The starting design is a nanobody that sits against its target, a PqqD family protein from Pseudomonadota, using all three CDRs and part of its framework.

Target sequence: MPVLQDSSVLALSEGVSYQSLGEGEGGVVLHIESGQLFTCNDTTSAFLSAIDGRRSFQELVRTLLEMFDVSEEKLRSDLIALAEQLQQEGIVTIQ

Starting design: QVQLQESGGGLVQAGGSLTLSCAVSGLTFKILLNGWFRQAPGKEREFVAAIISSGGFQYYTDSVKGRFTISRDNAKNTVFLQMNSLKPEDTAVYYCAALIRDEDKEDEPLVRLAYWGQGTQVTVSS

Here is the predicted structure of the unmutated complex.
Amino acid sequence: MPVLQDSSVLALSEGVSYQSLGEGEGGVVLHIESGQLFTCNDTTSAFLSAIDGRRSFQELVRTLLEMFDVSEEKLRSDLIALAEQLQQEGIVTIQ
Amino acid sequence: QVQLQESGGGLVQAGGSLTLSCAVSGLTFKILLNGWFRQAPGKEREFVAAIISSGGFQYYTDSVKGRFTISRDNAKNTVFLQMNSLKPEDTAVYYCAALIRDEDKEDEPLVRLAYWGQGTQVTVSS
């Protein structure tokens, strides 16, 4: 499993669908080929919404920092853990 | 506390149709997504279809697209799977699943759900 770096570019894995449930309502993730279904919180929803296969992890951090009232240090720590979890579940890949 | 009960399974000839129903009950809950899965003998359970309870987003595995339709009656907390043009390969136990908003896990980044029904057998004969 590749190690996440600030320059890493993230993409949703093939066959993964993400759907927002509305502002403040989080979202759902569907991995069709594996049949895995997840609910996710607002931070994960915002993170998945910002992934476009072109933005680096550092750019994703900057994008989410504008949306949440939190220190950059705390946000980075949370997003590193989140990205690693999403990789483990096959939801996100590093390109 | 959340209970799911499937009905509508049975024996049907190839090319035929069946409608599965899944009644969802419980004390208090908010359903975010309903799904249907199936498991044939000797195989792992596989995804069939899902519907987001808030709207018109529906998902299907490739082998059932165009033949199966998932729908939901929000007033009755019931989800349906209309199965047309059935094939022997569709023979399986069909399970209903639900993703529920759990107040104790609202802050969790990613929660793998499900509440599952007991299953209903669908047998398609040639």

Numbering runs sequentially along each chain, not by an antibody scheme. All structures and binding changes here come from computational prediction, and none is measured.

The binder covers the target's strands and neighboring residues with mostly hydrophobic side chains: L32 and L33 from CDR1, F37 and F47 from the framework, I52, F57 and Y59 from CDR2, and L99 from CDR3. Further along CDR3, P109 and V111 pair backbone to backbone with target N41 and T39, while L110 lodges between target F38 and a helix. Binder R101 and R112 form salt bridges with target E25 and E89, respectively. This is the first working design, and each candidate is built on and compared with the working design at that point.

## Candidate 1: R112->H

If the binder takes on R112->H, its engagement with the target is expected to be preserved. In CDR3, arginine lies against target Q36 and F38 and pairs with target E89. The shorter histidine keeps only the F38 contact, which suggests that the salt bridge adds little. The working design keeps R112.

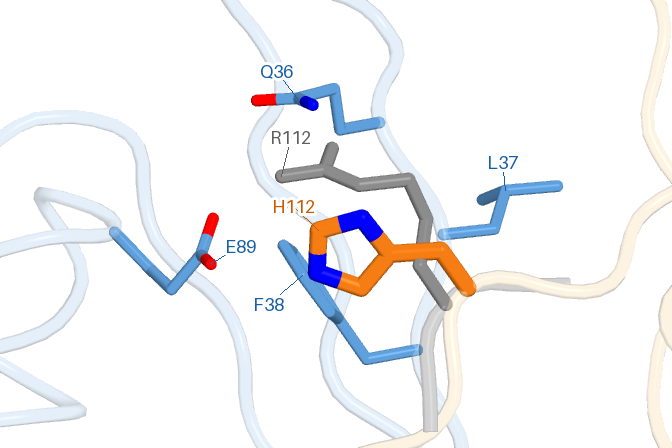
R112->H beside target Q36, L37, F38 and E89, with the old side chain gray, the new one orange and target residues blue. Each close-up shows one of several predicted models, with close polar atoms joined by dashes; the discussion ignores those that don't recur across predictions.

## Candidate 2: L32->G

The L32->G mutation is predicted to leave the binder less able to bind. This CDR1 leucine rests on target L21 and T39, whereas glycine, lacking a side chain, holds no lasting contact. Binder I52 also loses target V28. Reduced hydrophobic packing is the likely cause, and L32 stays.

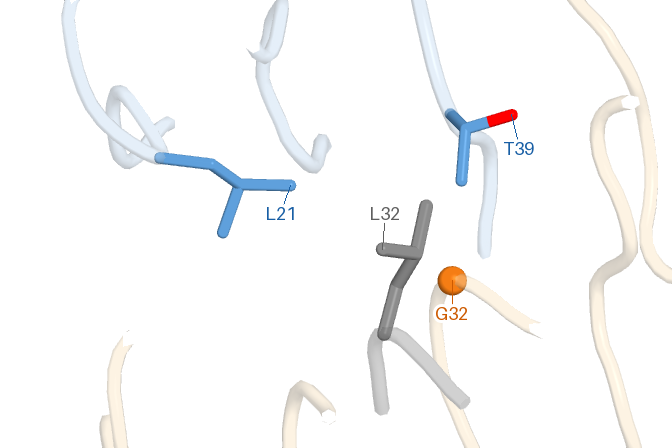
L32->G beside target L21 and T39.

## Candidate 3: F57->L/L110->H

For F57->L/L110->H, the computed effect on binding is strongly unfavorable. Beforehand, F57 touches target Q19, and L110 nestles among target F38, Q85, L86, E89 and I91. The variant cannot be placed reliably, so its contacts are unknown. Polar histidine plausibly suits that largely greasy pocket poorly, though either mutation could contribute. Both are dropped.

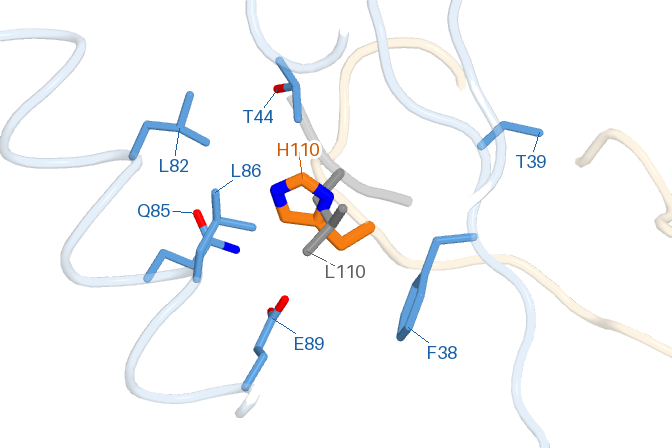
L110->H with target residues including F38, Q85, L86 and E89.

## Candidate 4: L99->I/R112->Y

L99->I/R112->Y is flagged for a large predicted loss of affinity. L99 ordinarily spans target V28, L37, F38 and T39, and R112 also reaches target F38. No dependable binding arrangement emerges for the pair. Isoleucine's branch near the backbone or tyrosine's bulky ring may disturb the fit on these strands, but the effects cannot be separated. Neither is kept.

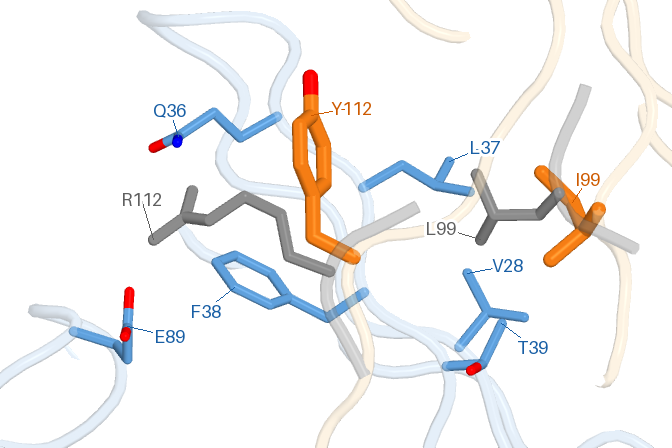
L99->I/R112->Y with target V28, Q36, L37, F38, T39 and E89.

## Candidate 5: L99->Y

The L99->Y variant is predicted to bind less avidly than the working design. Of leucine's partners on the target strands, tyrosine retains only L37. Binder F47 and I52 lose target I32 and V28, although binder E108 gains a backbone hydrogen bond to target N41. The ring probably fits this spot less snugly, and L99 stays.

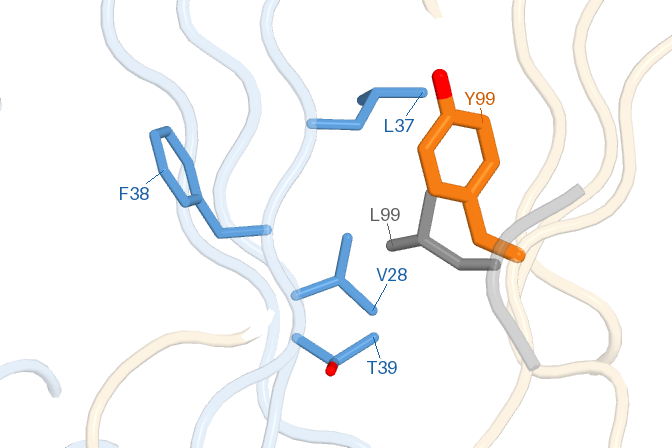
L99->Y against target V28, L37, F38 and T39.

## Candidate 6: Q58->T/R112->S

With Q58->T/R112->S included, the binder is expected to outbind the working design. Serine gives up target Q36 and the E89 salt bridge, stays against target F38, and hydrogen-bonds to the backbone of target L37. Binder V111 adds a backbone hydrogen bond to target T39. A small polar residue may let CDR3 settle along the strand. Position 58 in CDR2 has no stable contact before or after, but an indirect contribution remains possible. Both mutations enter the working design.

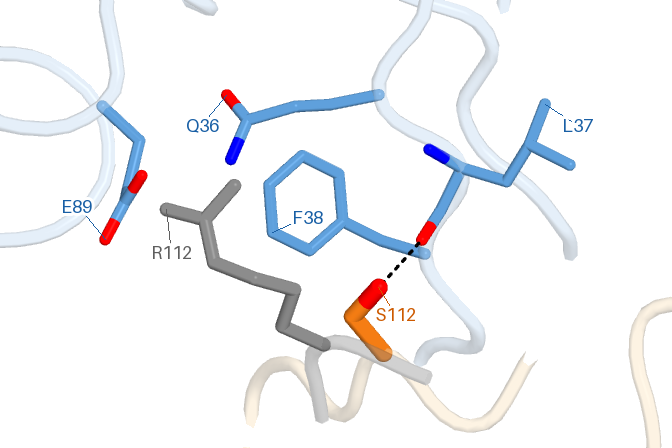
R112->S beside target Q36, L37, F38 and E89.

## Candidate 7: S54->D/L110->Q

If the binder takes on S54->D/L110->Q, its engagement is predicted to be severely impaired. S54 in CDR2 only grazes target L21, while L110 in the working design sits against target F38, L86 and I91. The variant has no trustworthy placement. A polar amide among those hydrophobic residues is the likelier problem, though the new charge at 54 may also matter. Both are discarded.

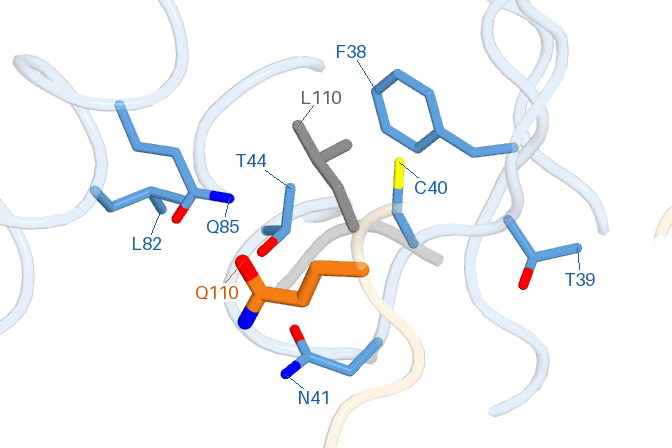
L110->Q with target residues including F38, T44, L82 and Q85.

## Candidate 8: L32->F/L33->I

The L32->F/L33->I variant is modelled as less able to bind. In CDR1, position 32 trades packing on target L21 and T39 for a glancing touch of E25, and position 33 moves from target L37 to L21. The binder shifts, so that its F47, F57 and Y59 lose target I32, Q19 and S17, while its S112 gains a hydrogen bond to target Q36. Side-chain shape seems to matter even when hydrophobicity is conserved. The pair is dropped.

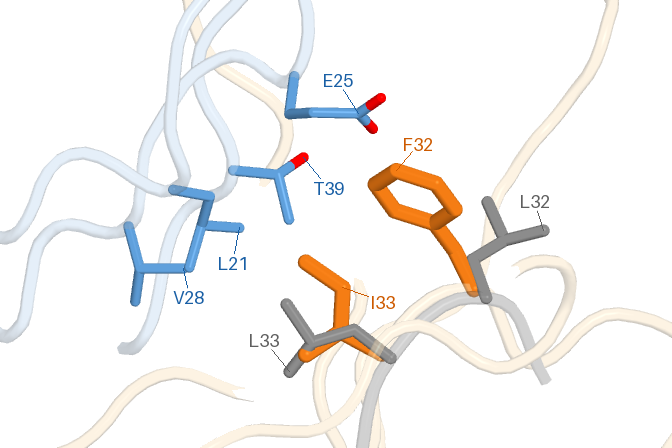
L32->F/L33->I near target L21, E25, V28 and T39, with the old binder overlaid on the new pose.

## Candidate 9: I100->V

For I100->V, the predicted effect on binding is favorable. This CDR3 side chain becomes one carbon smaller, and both versions merely brush target T39, so the contacts do not explain the gain. V100 joins the working design.

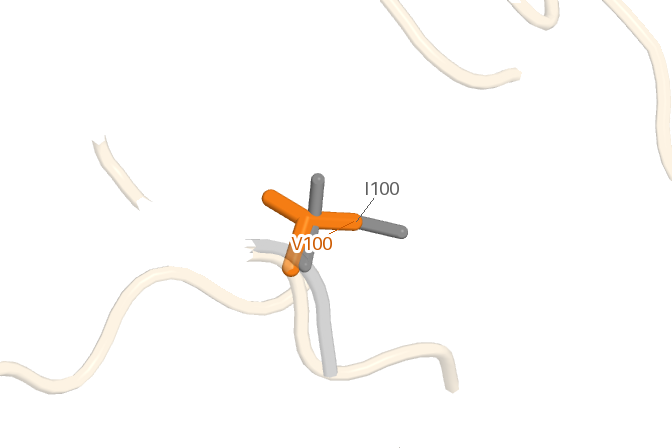
I100->V, with no target residue near enough to draw.

## Candidate 10: S54->T/D107->W

S54->T/D107->W is flagged as making little difference to predicted affinity. Position 54 still skims target L21, and position 107 in CDR3 keeps its backbone hydrogen bond to target N41, while binder I52 loses target V28. A bond made through the main chain may explain why so different a side chain is tolerated. Neither mutation is adopted.

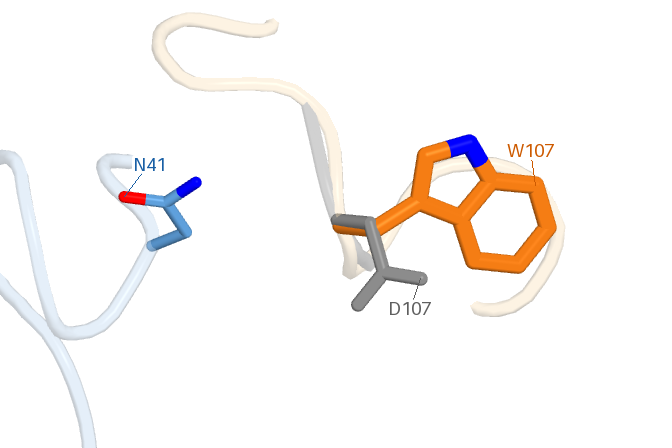
D107->W beside target N41.

## Candidate 11: S53->K/A114->L

The S53->K/A114->L variant is expected to bind more avidly than the working design. Position 53 in CDR2 has no persistent contact either way, while leucine at 114 in CDR3 just reaches target L37, which alanine does not. Binder L33 moves from target L37 to L30, and binder F47 and I52 lose target L30 and V28. The hydrophobic patch may repack more comfortably, but the contacts give no clear reason and single out neither mutation. Both are carried forward.

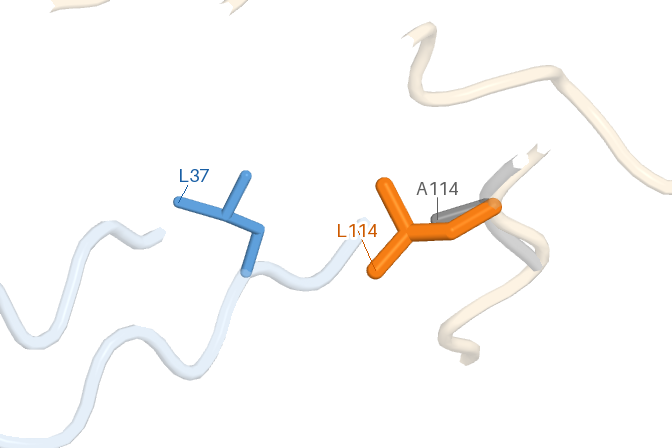
A114->L beside target L37.

## Candidate 12: E108->V/L110->R

With E108->V/L110->R included, the binder is predicted to fall far short of the working design. Before the change, the E108 backbone bonds to target N41 and L110 lies among target F38, L86 and I91. Afterward no credible complex is found. Burying arginine's charge there would probably be costly, although valine's part is not isolated. Both are rejected.

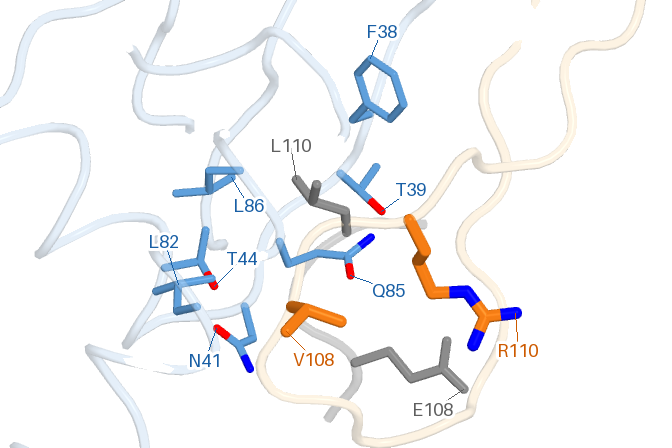
E108->V/L110->R with target residues including F38, N41, L82 and L86.

## Candidate 13: L33->F

If the binder takes on L33->F, its engagement is expected to be impaired. Leucine touches target L30, whereas phenylalanine meets target V28 and L37. Binder F47 picks up target L30 and G35, but binder Y59 loses a hydrogen bond that the working design makes to target Q19. The larger ring may unsettle its neighbors more than the added packing repays. L33 stays.

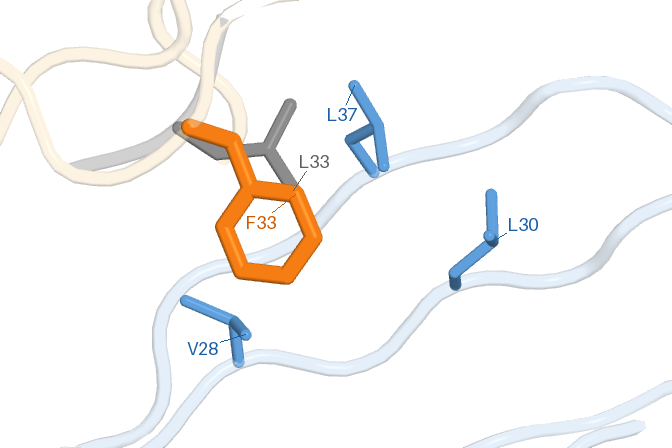
L33->F against target V28, L30 and L37.

## Candidate 14: L32->V/R101->Q

The L32->V/R101->Q variant is predicted to be about as able to bind as the working design. Valine keeps target L21 and exchanges T39 for V28. Glutamine loses the salt bridge to target E25 but still bonds to its backbone, and now rests on target T39. Binder I52 moves from target Q19 to V28. The charge at 101 appears dispensable, at least in this pairing. The working design is unchanged.

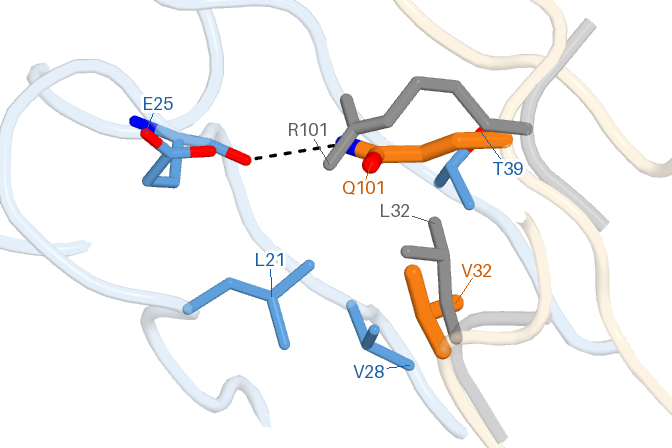
L32->V/R101->Q with target L21, E25, V28 and T39.

## Candidate 15: I52->L/L114->G

For I52->L/L114->G, the modelled effect on binding is highly unfavorable. Position 52 in CDR2 leaves target Q19 for L21, and glycine removes the light touch on target L37. Binder Y59 loses its hydrogen bond to target Q19, although it gains target I32 and binder F47 gains target L30. Disruption around target Q19, a more flexible CDR3, or both could be responsible. Neither mutation is kept.

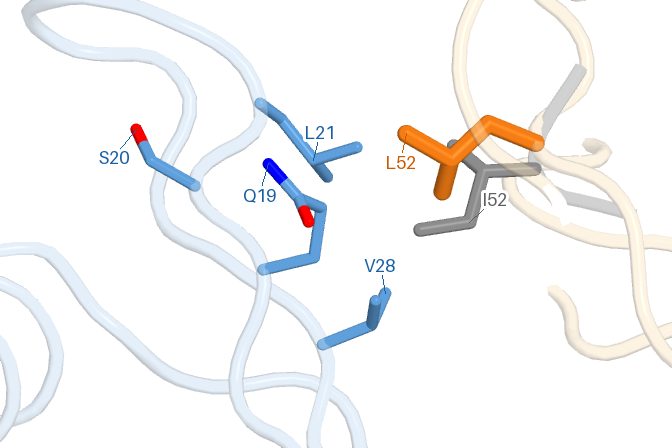
I52->L near target Q19, S20, L21 and V28.

## Candidate 16: L32->V/F57->I

L32->V/F57->I is flagged as roughly neutral for predicted affinity. Valine again touches target L21 and V28 in place of L21 and T39, isoleucine maintains the contact with target Q19, and binder I52 regains target V28. Smaller hydrophobic residues seem adequate at both positions. The pair is not adopted.

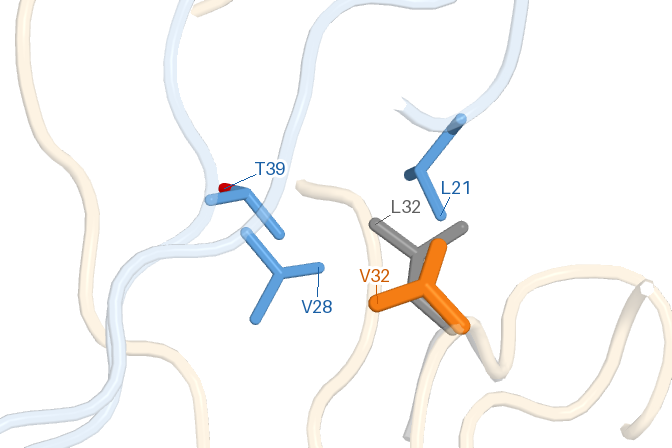
L32->V beside target L21, V28 and T39.

## Candidate 17: P109->L

The P109->L variant is predicted to bind less tightly than the working design. Like proline, leucine contacts target L82 and makes a backbone hydrogen bond to target T44. However, the main-chain pairing with target N41 disappears, and binder L110 loses target I91. Proline's rigid ring probably holds this stretch of CDR3 in a shape that serves both contacts. P109 stays.

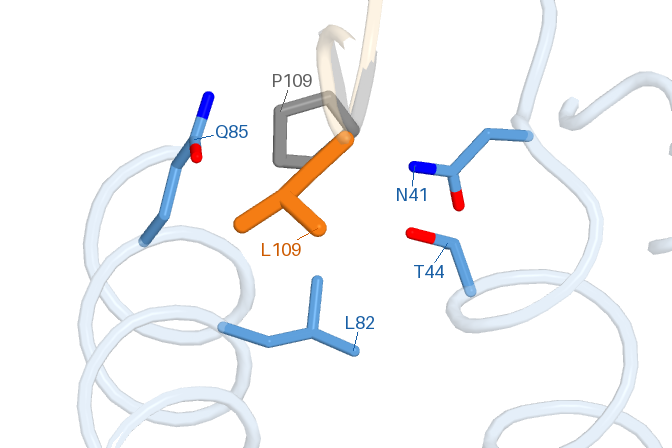
P109->L with target N41, T44, L82 and Q85.

## Candidate 18: D107->T

With D107->T included, the binder is expected to track the working design closely. Threonine removes a negative charge but preserves the backbone hydrogen bond to target N41, again suggesting that the side chain matters little here. D107 is retained.

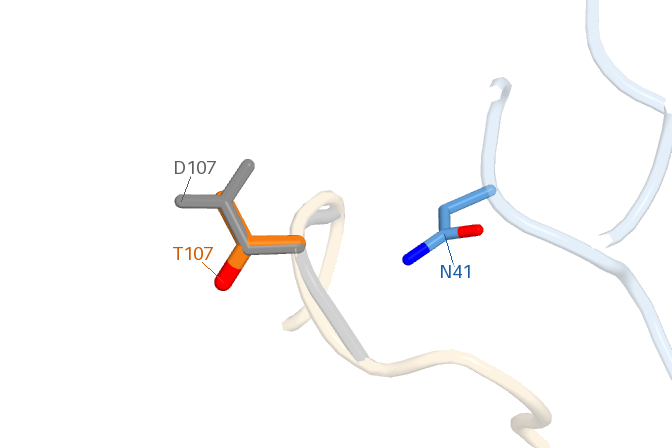
D107->T beside target N41.

## Candidate 19: E106->A

If the binder takes on E106->A, its predicted engagement stays much the same. Glutamate and alanine at this CDR3 position both make only faint contact with target N41, so the acidic group seems to have little to do at the interface. E106 is retained.

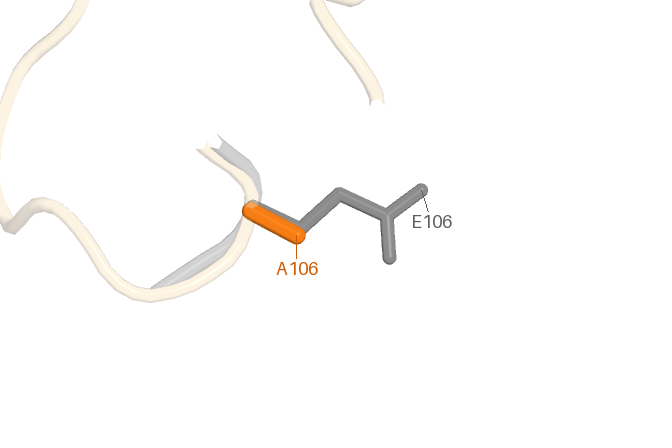
E106->A, with no target residue near enough to draw.

## The resulting design

The best design overall is candidate 11, which carries S53->K/Q58->T/I100->V/R112->S/A114->L and is predicted to bind far better than the start, with a confidently modelled interface.

Final sequence: QVQLQESGGGLVQAGGSLTLSCAVSGLTFKILLNGWFRQAPGKEREFVAAIIKSGGFTYYTDSVKGRFTISRDNAKNTVFLQMNSLKPEDTAVYYCAALVRDEDKEDEPLVSLLYWGQGTQVTVSS

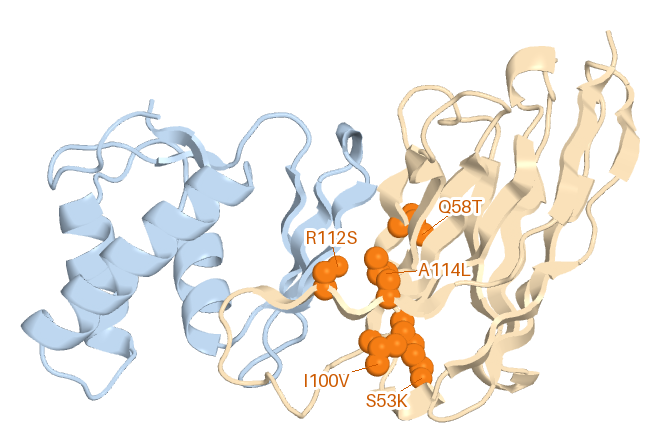
The whole final complex, with the target pale blue, the binder pale orange and side chains that differ from the start as orange spheres.

## What the target wants

The predictions favor hydrophobic cover over the target's strands, together with a CDR3 that hydrogen-bonds through its backbone to target T39, N41 and T44. Within CDR3 they favor proline at 109, leucine at 99 across the strands, and leucine at 110 against target F38, L86 and I91. Serine at 112, bonding to the backbone of target L37, is favored alongside T58. Binder V100 and the K53/L114 pair also help, for less evident reasons.

In CDR1 and CDR2, the preferred set is a medium aliphatic residue at 32, leucine at 33, and I52 and Y59 engaging target Q19. There is room to vary binder 106 and 107, and neither starting salt bridge looks essential.

The predictions argue against glycine at 32, aromatic rings at 33 or 99, and the combinations L32->F/L33->I, L99->I/R112->Y and I52->L/L114->G. Most consistently, they discourage polar or charged residues at 110: every such candidate shows a large predicted loss, though each also carries a second mutation.